# Mutating an antibody Fv against a PepSY domain-containing protein

An arginine on a strand of the target, a PepSY domain-containing protein from *Psychrobacter*, lies against both CDR-L1 and CDR-L3 of the starting Fv. All structures and binding outcomes here are computed, and none has been checked by experiment.

Target: MLNPRNNKRYKNDDIEDSIKRDSRYPAIKQRAVNKVRSMGYRVEDIEFEEKNGRGVFEIEAKRGSQEYEILLGYPNLNVIKIEKD

Starting design: VH: EVQLVESGGGLVQPGGSLRLSCVASGLTFGDYTMSWVRQAPGKGLEWVSAILIEYGDTYYSDSVKGRFTISRDSSMNTLYLQMDSLRVEDTAVYFCARLQLRYLPGDDDDDDYTAYWGQGTLVTVSS VL: QSVVTQPPSVSAAPGQKVTISCSGGSFDDDDDLVSWYQQLPGTAPKLLIYDNNKRASGIPDRFSGSKSGTSATLDITGLQTGDEADYYCGTLEELIIRVVFGGGTKLTVL

Structure prediction before any mutation:
Amino acid sequence: MLNPRNNKRYKNDDIEDSIKRDSRYPAIKQRAVNKVRSMGYRVEDIEFEEKNGRGVFEIEAKRGSQEYEILLGYPNLNVIKIEKD
Amino acid sequence: EVQLVESGGGLVQPGGSLRLSCVASGLTFGDYTMSWVRQAPGKGLEWVSAILIEYGDTYYSDSVKGRFTISRDSSMNTLYLQMDSLRVEDTAVYFCARLQLRYLPGDDDDDDYTAYWGQGTLVTVSS
Amino acid sequence: QSVVTQPPSVSAAPGQKVTISCSGGSFDDDDDLVSWYQQLPGTAPKLLIYDNNKRASGIPDRFSGSKSGTSATLDITGLQTGDEADYYCGTLEELIIRVVFGGGTKLTVL
């Protein structure tokens, strides 16, 4: 929970910021987009968040006209949830 | 030129096992989904299994779940189907295919898309 | 449960048009994308149409597809004897990478 910087970041922000500063993050983010596309979806948006102490990608996607929310775990990109919006 | 070549079919008794292989050439598996589809003699097409090659996620029809295992060897551009606890109703020609319906990323989904199918390998399950 | 229905057979004379239907209770409005496959006797299937109405590479425009509600159709105009084949629709079912094929339609060109 302790934020070692003057910015007073809490646990969620610290984990998210640390991961986003990792040199591997841009490549893993692109891999997340590519994975969702390989599953037959059109990717509309991707966000990175912390859930339950772990990093996740939250992806807005479409198939046909139907909207979906897809969560992938970081960094292994395991599928956590696929849900119709 | 893309080719998918299946092998490993044959005659087996109920309860037996077979391992099918599909070797791809001219097609890098990469970020594609690969599938097994079967066709019983005189019947229609039935989807069996799929794998996200790069990611390892696997999917199975209810009729084979728990008995069949799809896998790949990306270094050899090869897809496998391990079939255990075979039943008479598993008798079919088994096709390896890239069936992924096109996602619409916008810029490269135009006229060049097609699916690829192998010519199939026959599995006969009979006493 | 996920039954996709096609007529078992259709026939028409050379030069005519046929329409092959594909329907099922698993179709949702626009979230299922329909593809069509041709299987000539003794051969592997070949993709004709994907994404409801897009022609695969090398497919002539006398083959066309459409989807409306829970029904999809393949239209073949200018029938040729070489079009005699089995035709299957396939849909990407729901939330996972699963394809559901229709039962197939045998086209006879008389």

Numbering is sequential along each chain. Binder residues are marked VH or VL, and unmarked residues belong to the target. That arginine is R63, and VL also reaches I82 and K84, while CDR-H2 meets a helix bearing R31, K35 and M39. Each mutant is built on, and compared with, the working design, the best so far.

## Mutant 1: VH L104I, VL E94P, VL L95P

How do these mutations affect predicted affinity?

Prediction: Affinity increases, and this becomes the working design. In CDR-L3, VL E94P trades a backbone hydrogen bond to R63 for packing against R63 and Y68. VL L95P keeps contact with I82 and adds a backbone hydrogen bond to Y41. VH 104 makes no steady contact either way. The prolines may stiffen the loop in a useful shape, though no mutation is isolated here.

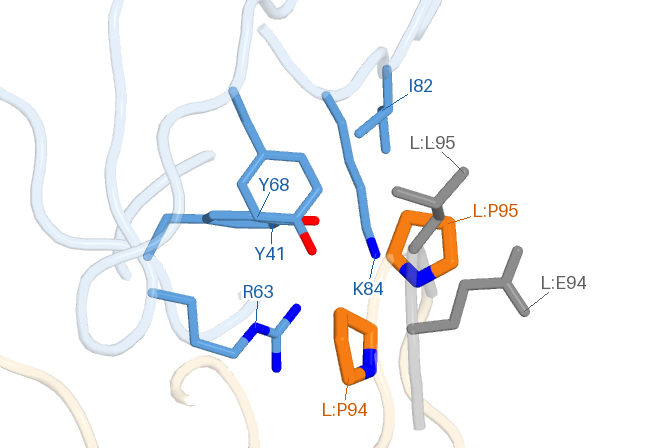
VL E94P and VL L95P near Y41, R63, Y68 and I82, with old side chains gray, new ones orange and target residues blue. In every panel, a dashed line is a polar contact in that particular model; the text goes by what most predictions agree on, which may be fewer bonds.

## Mutant 2: VH L52N, VL L92S

What's the likely effect of this pair?

Prediction: Likely a large loss in binding, with no reliable pose. VH L52 rests against K35, S38 and M39, and VL L92 against R63. Polar replacements probably cover these side chains poorly, but either could be responsible.

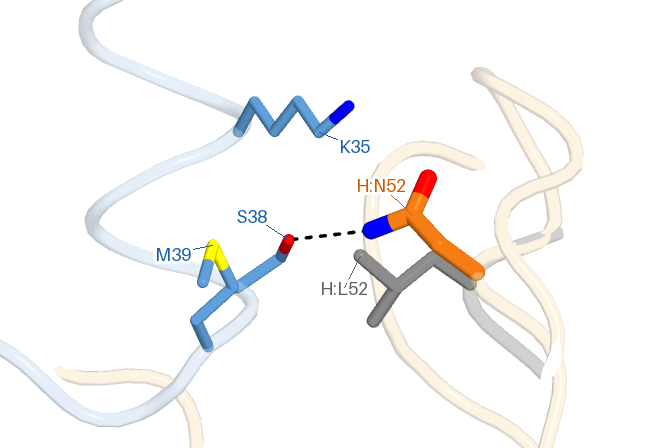
VH L52N beside K35, S38 and M39.

## Mutant 3: VL P95L

Is this reversion a better binder, a worse one, or equivalent?

Prediction: Worse binder. The leucine loses proline's packing on I82 and backbone hydrogen bond to Y41, and VH D31 releases N34. This single mutation supports the idea that proline holds CDR-L3 in place.

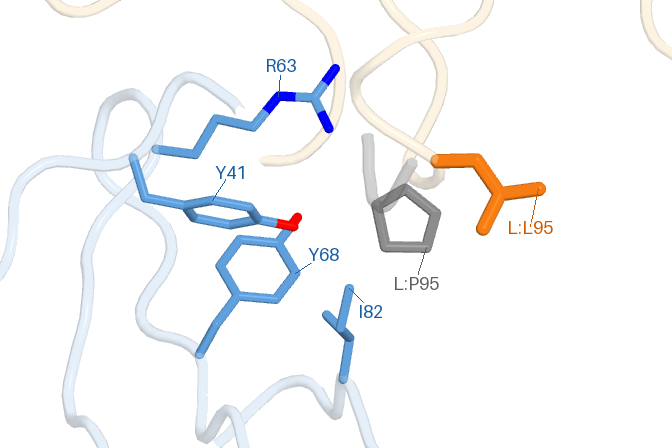
VL P95L near Y41, Y68 and I82.

## Mutant 4: VH Y55D, VH D57Q, VL L92F

What happens to modelled affinity?

Prediction: Affinity falls sharply, and no dependable complex emerges. VH Y55 packs against K35 and L77 and hydrogen-bonds to the helix backbone, while VH D57 forms a salt bridge with K35. The mutant removes that ring and that charge and crowds a bulkier residue toward R63, so the cause cannot be singled out.

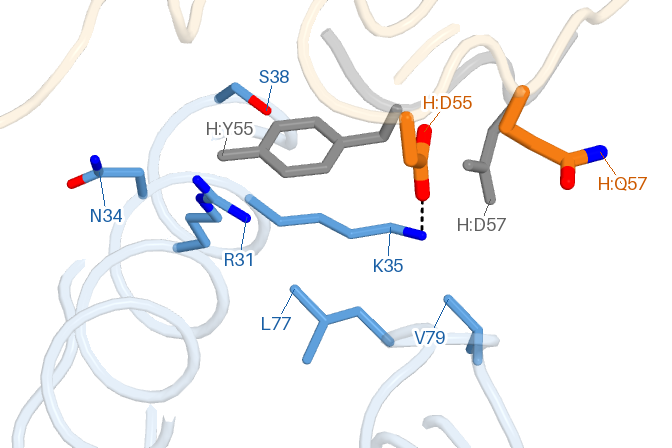
VH Y55D and VH D57Q near R31, K35 and L77.

## Mutant 5: VH Y55F, VH Q100G

What are these mutations likely to do?

Prediction: Likely no real change, so the working design stays. Phenylalanine gives up tyrosine's hydrogen bonds to the R31 and K35 backbone but lies against R31, N34 and K35. Glycine in CDR-H3 loses glutamine's contacts with S38. Those hydrogen bonds appear dispensable, although a new backbone bond between VL D30 and Q66 may compensate.

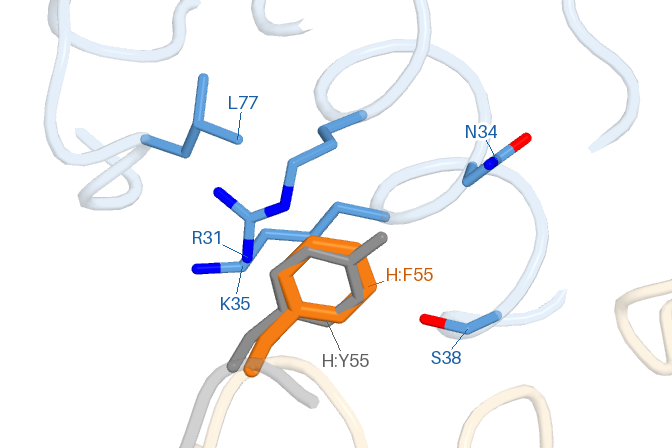
VH Y55F beside R31, N34 and K35.

## Mutant 6: VH L101R, VL I97N

Better binder, worse binder, or equivalent?

Prediction: Better binder, and both mutations are carried forward. VH 101 only grazes the target before and after, and VL N97 has less contact with M39 than isoleucine had. Elsewhere, VH E54 and VH Y103 gain backbone hydrogen bonds to R31 and R37, while other bonds to the helix disappear. These contacts do not clearly explain the gain.

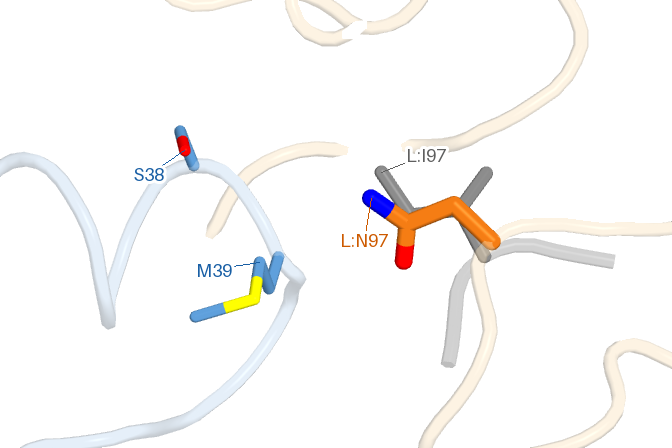
VL I97N near S38 and M39.

## Mutant 7: VH Y55H

How does histidine here affect computed affinity?

Prediction: No discernible effect, and tyrosine stays. Histidine loses the hydrogen bond to the K35 backbone but still packs against R31 and K35. As with phenylalanine, a flat ring seems sufficient, even though the salt bridge from VH E54 to R31 also goes.

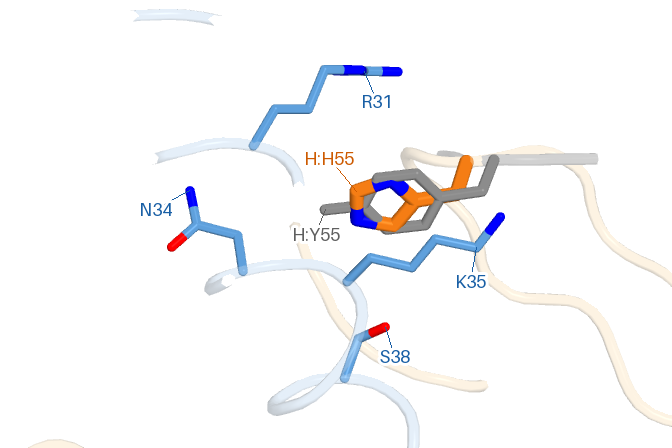
VH Y55H beside R31 and K35.

## Mutant 8: VH D31Y, VL D28E

What should we expect from this pair?

Prediction: Likely no real change, and neither is kept. In CDR-H1, tyrosine packs against N34 and S38, which aspartate only brushes. In CDR-L1, the longer glutamate loses aspartate's salt bridge with K84. A gain and a loss may cancel, or both may be minor.

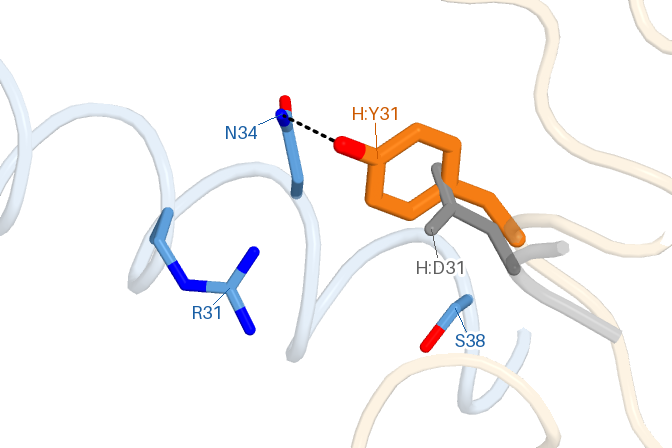
VH D31Y near N34 and S38.

## Mutant 9: VL D28R

Does this charge reversal bind better, worse, or about the same in the model?

Prediction: Worse. The salt bridge with K84 gives way to a positive charge close to that lysine. Glutamate also lacks the bridge yet is tolerated in mutant 8, so repulsion is the likelier cause.

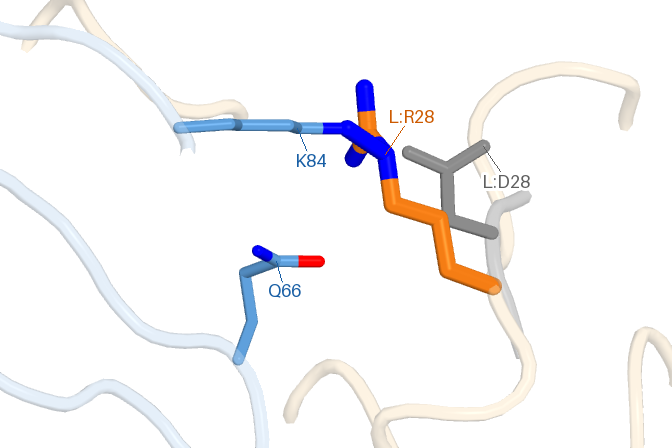
VL D28R near Q66 and K84.

## Mutant 10: VH D31H

What does this mutation do to predicted affinity?

Prediction: Affinity decreases. Aspartate lightly touches N34 and S38, whereas histidine only skims S38. It may surrender a helpful negative charge near a basic helix without gaining tyrosine's packing, but such faint contacts leave the reason uncertain.

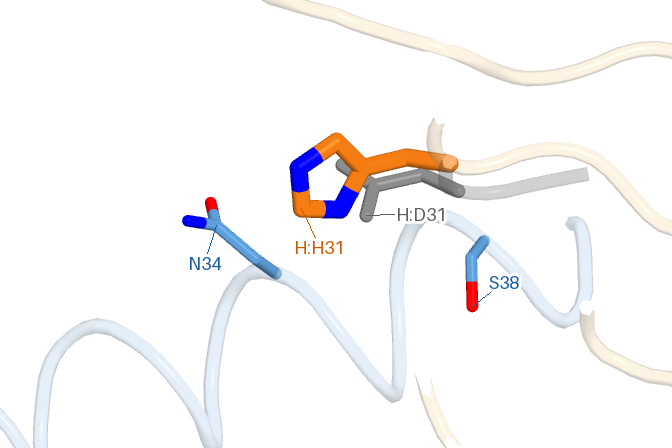
VH D31H near N34 and S38.

## Mutant 11: VH D57E, VH R101L

What's the likely result of these mutations together?

Prediction: Likely a large loss in binding, with no trustworthy pose. VH D57 pairs with K35, and glutamate's extra methylene could misplace the charge. However, the reversion at VH 101 undoes part of mutant 6 and may matter despite that arginine's slight contact with S38 and G40.

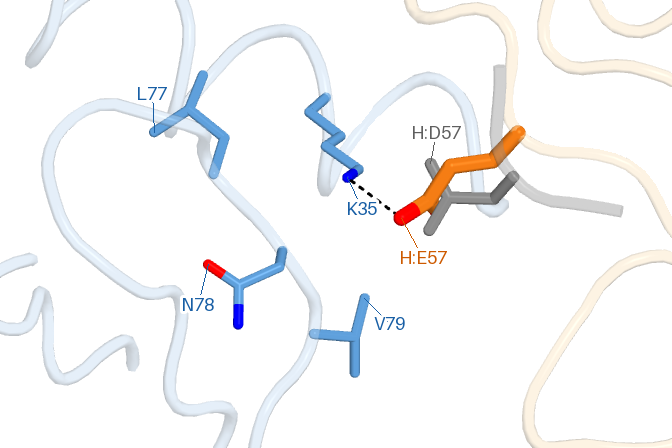
VH D57E near K35, L77 and V79.

## Mutant 12: VH Y55S, VH Q100M

Is this mutant better, worse, or equivalent?

Prediction: A much worse binder. Serine still touches K35 but loses the packing on R31 and the hydrogen bond to the K35 backbone, and VH E54 loses its salt bridge. Methionine settles against G40, where glutamine only grazed M39. Since phenylalanine and histidine are tolerated at VH 55, the missing ring is a plausible cause, though not an isolated one.

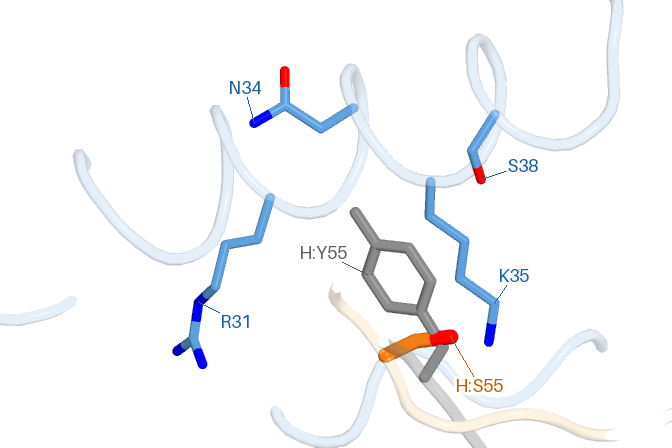
VH Y55S near R31 and K35.

## Mutant 13: VH R101Y, VL P95F

How does modelled affinity respond?

Prediction: Affinity drops steeply. Phenylalanine packs against I82 as proline does, and VH 101 stays marginal, while VH R102 and VH Y103 lose contacts with S38 and R37. Removing proline's backbone constraint fits mutant 3, but the tyrosine may contribute too.

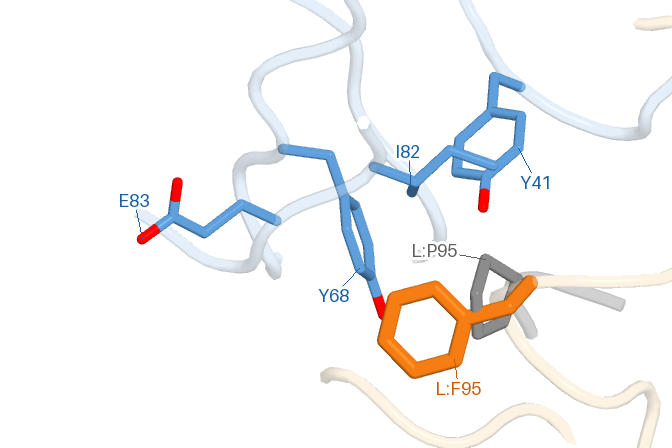
VL P95F near Y41, Y68 and I82.

## Mutant 14: VH E54D, VH Y55R

What's the likely effect of these CDR-H2 mutations?

Prediction: Likely a large loss in binding, and the pose becomes unreliable. VH E54 forms a salt bridge with R31, which the shorter aspartate may not reach. Arginine replaces the ring lying on R31 and K35 with a charge that could repel both. Their shares cannot be separated.

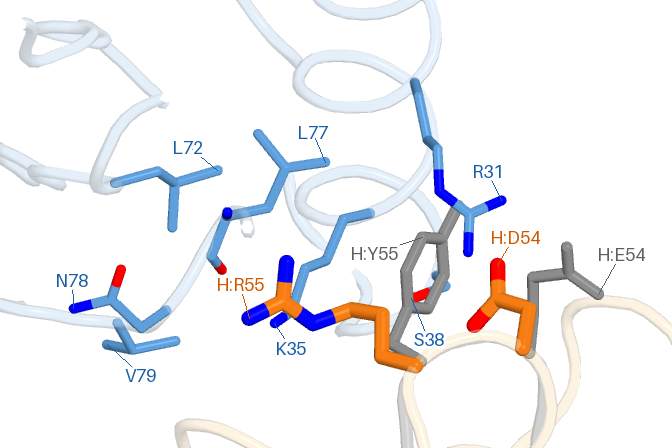
VH Y55R and VH E54D, laid onto the earlier design's pose, near R31 and K35.

## Mutant 15: VH I104L

Is this reversion better, worse, or equivalent?

Prediction: Better binder, and it becomes the working design. Leucine just reaches R37, whereas isoleucine has no steady contact. VH T33 and VH Y55 regain hydrogen bonds to the backbone of S38 and R31, while VH Y103 loosens against R37. The benefit may be indirect, through the shape of CDR-H3, and it suggests that the VL mutations drove mutant 1's gain.

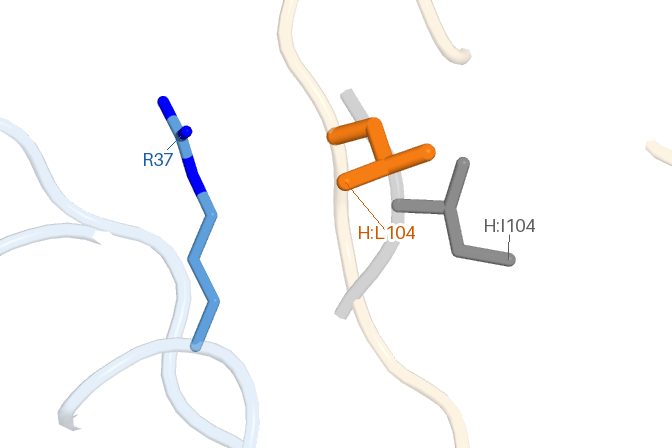
VH I104L beside R37.

## Mutant 16: VH R101G, VH Y103Q, VL I96V

What is their effect on computed affinity?

Prediction: Affinity decreases. Glutamine keeps tyrosine's packing on R42 and hydrogen-bonds to R37 and the V43 backbone, but glycine loses a faint contact, and valine trades packing on M39 for a backbone bond to R63. VH R102 comes close to the like charge of R37, and VL D32 loses its salt bridge with R63. These costs seem to outweigh the new bonds.

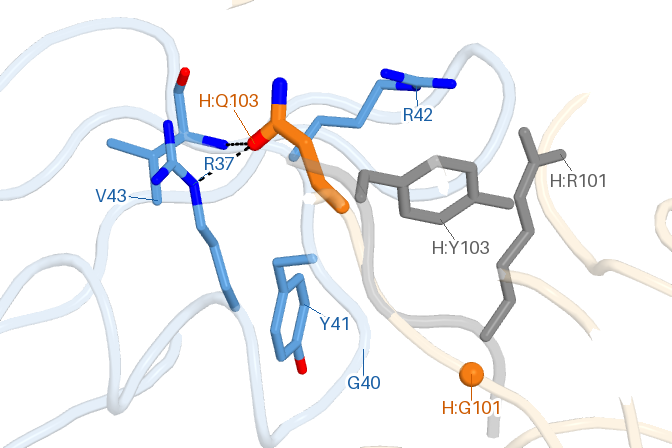
VH Y103Q and VH R101G near R37, G40, R42 and V43.

## Mutant 17: VH L52I, VL L33Q, VL E93D

What is this combination likely to do?

Prediction: Likely a loss in binding. Isoleucine keeps M39 but loses K35, glutamine keeps R63 but loses G64, and VL 93 only brushes R63 either way. The salt bridge from VL D32 to R63 also disappears. Thinner packing may explain the loss, with no single mutation implicated.

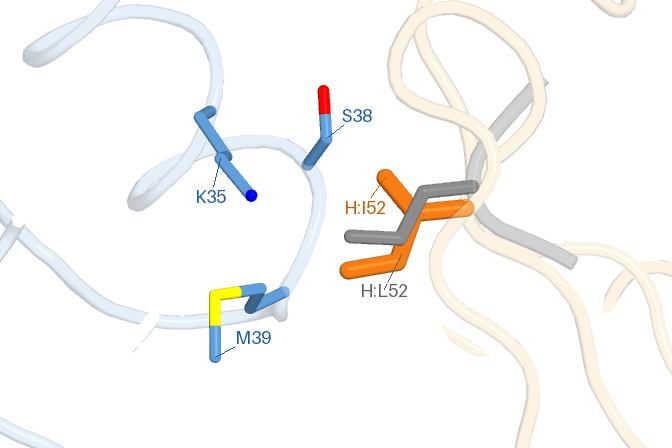
VH L52I near K35 and M39.

## The final design

Mutant 15 is the best overall and is predicted to bind far better than the start, with a confidently modelled interface. It retains VH L101R, VL E94P, VL L95P and VL I97N.

Final design: VH: EVQLVESGGGLVQPGGSLRLSCVASGLTFGDYTMSWVRQAPGKGLEWVSAILIEYGDTYYSDSVKGRFTISRDSSMNTLYLQMDSLRVEDTAVYFCARLQRRYLPGDDDDDDYTAYWGQGTLVTVSS VL: QSVVTQPPSVSAAPGQKVTISCSGGSFDDDDDLVSWYQQLPGTAPKLLIYDNNKRASGIPDRFSGSKSGTSATLDITGLQTGDEADYYCGTLEPPINRVVFGGGTKLTVL

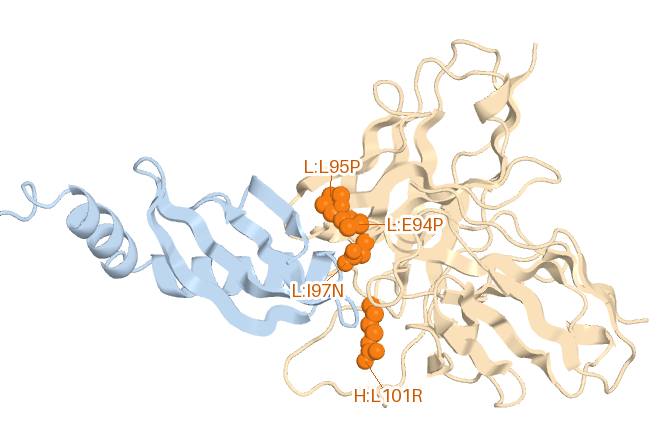
The final complex, target pale blue and binder pale orange, with side chains that differ from the start as orange spheres.

## What this target wants

The predictions favor acidic side chains facing the target's basic ones: VH E54 at R31, VH D57 at K35, VL D32 at R63 and VL D31 at K84. Along the helix, they favor leucine at VH 52 and an aromatic ring at VH 55, whose hydroxyl appears optional. Around R63, they favor leucines at VL 33 and VL 92, with VL P94 against Y68, VL P95 against I82, and VL N97 hydrogen-bonding to R63 and the backbone of M39 and G40.

Single mutations support VL P95 and VH L104 and argue against histidine at VH 31 or a positive charge beside K84. With less certainty, since the evidence comes from combined mutations, the predictions disfavor removing the ring at VH 55, changing the length of the CDR-H2 acids, replacing VH R101, or making the packing leucines polar.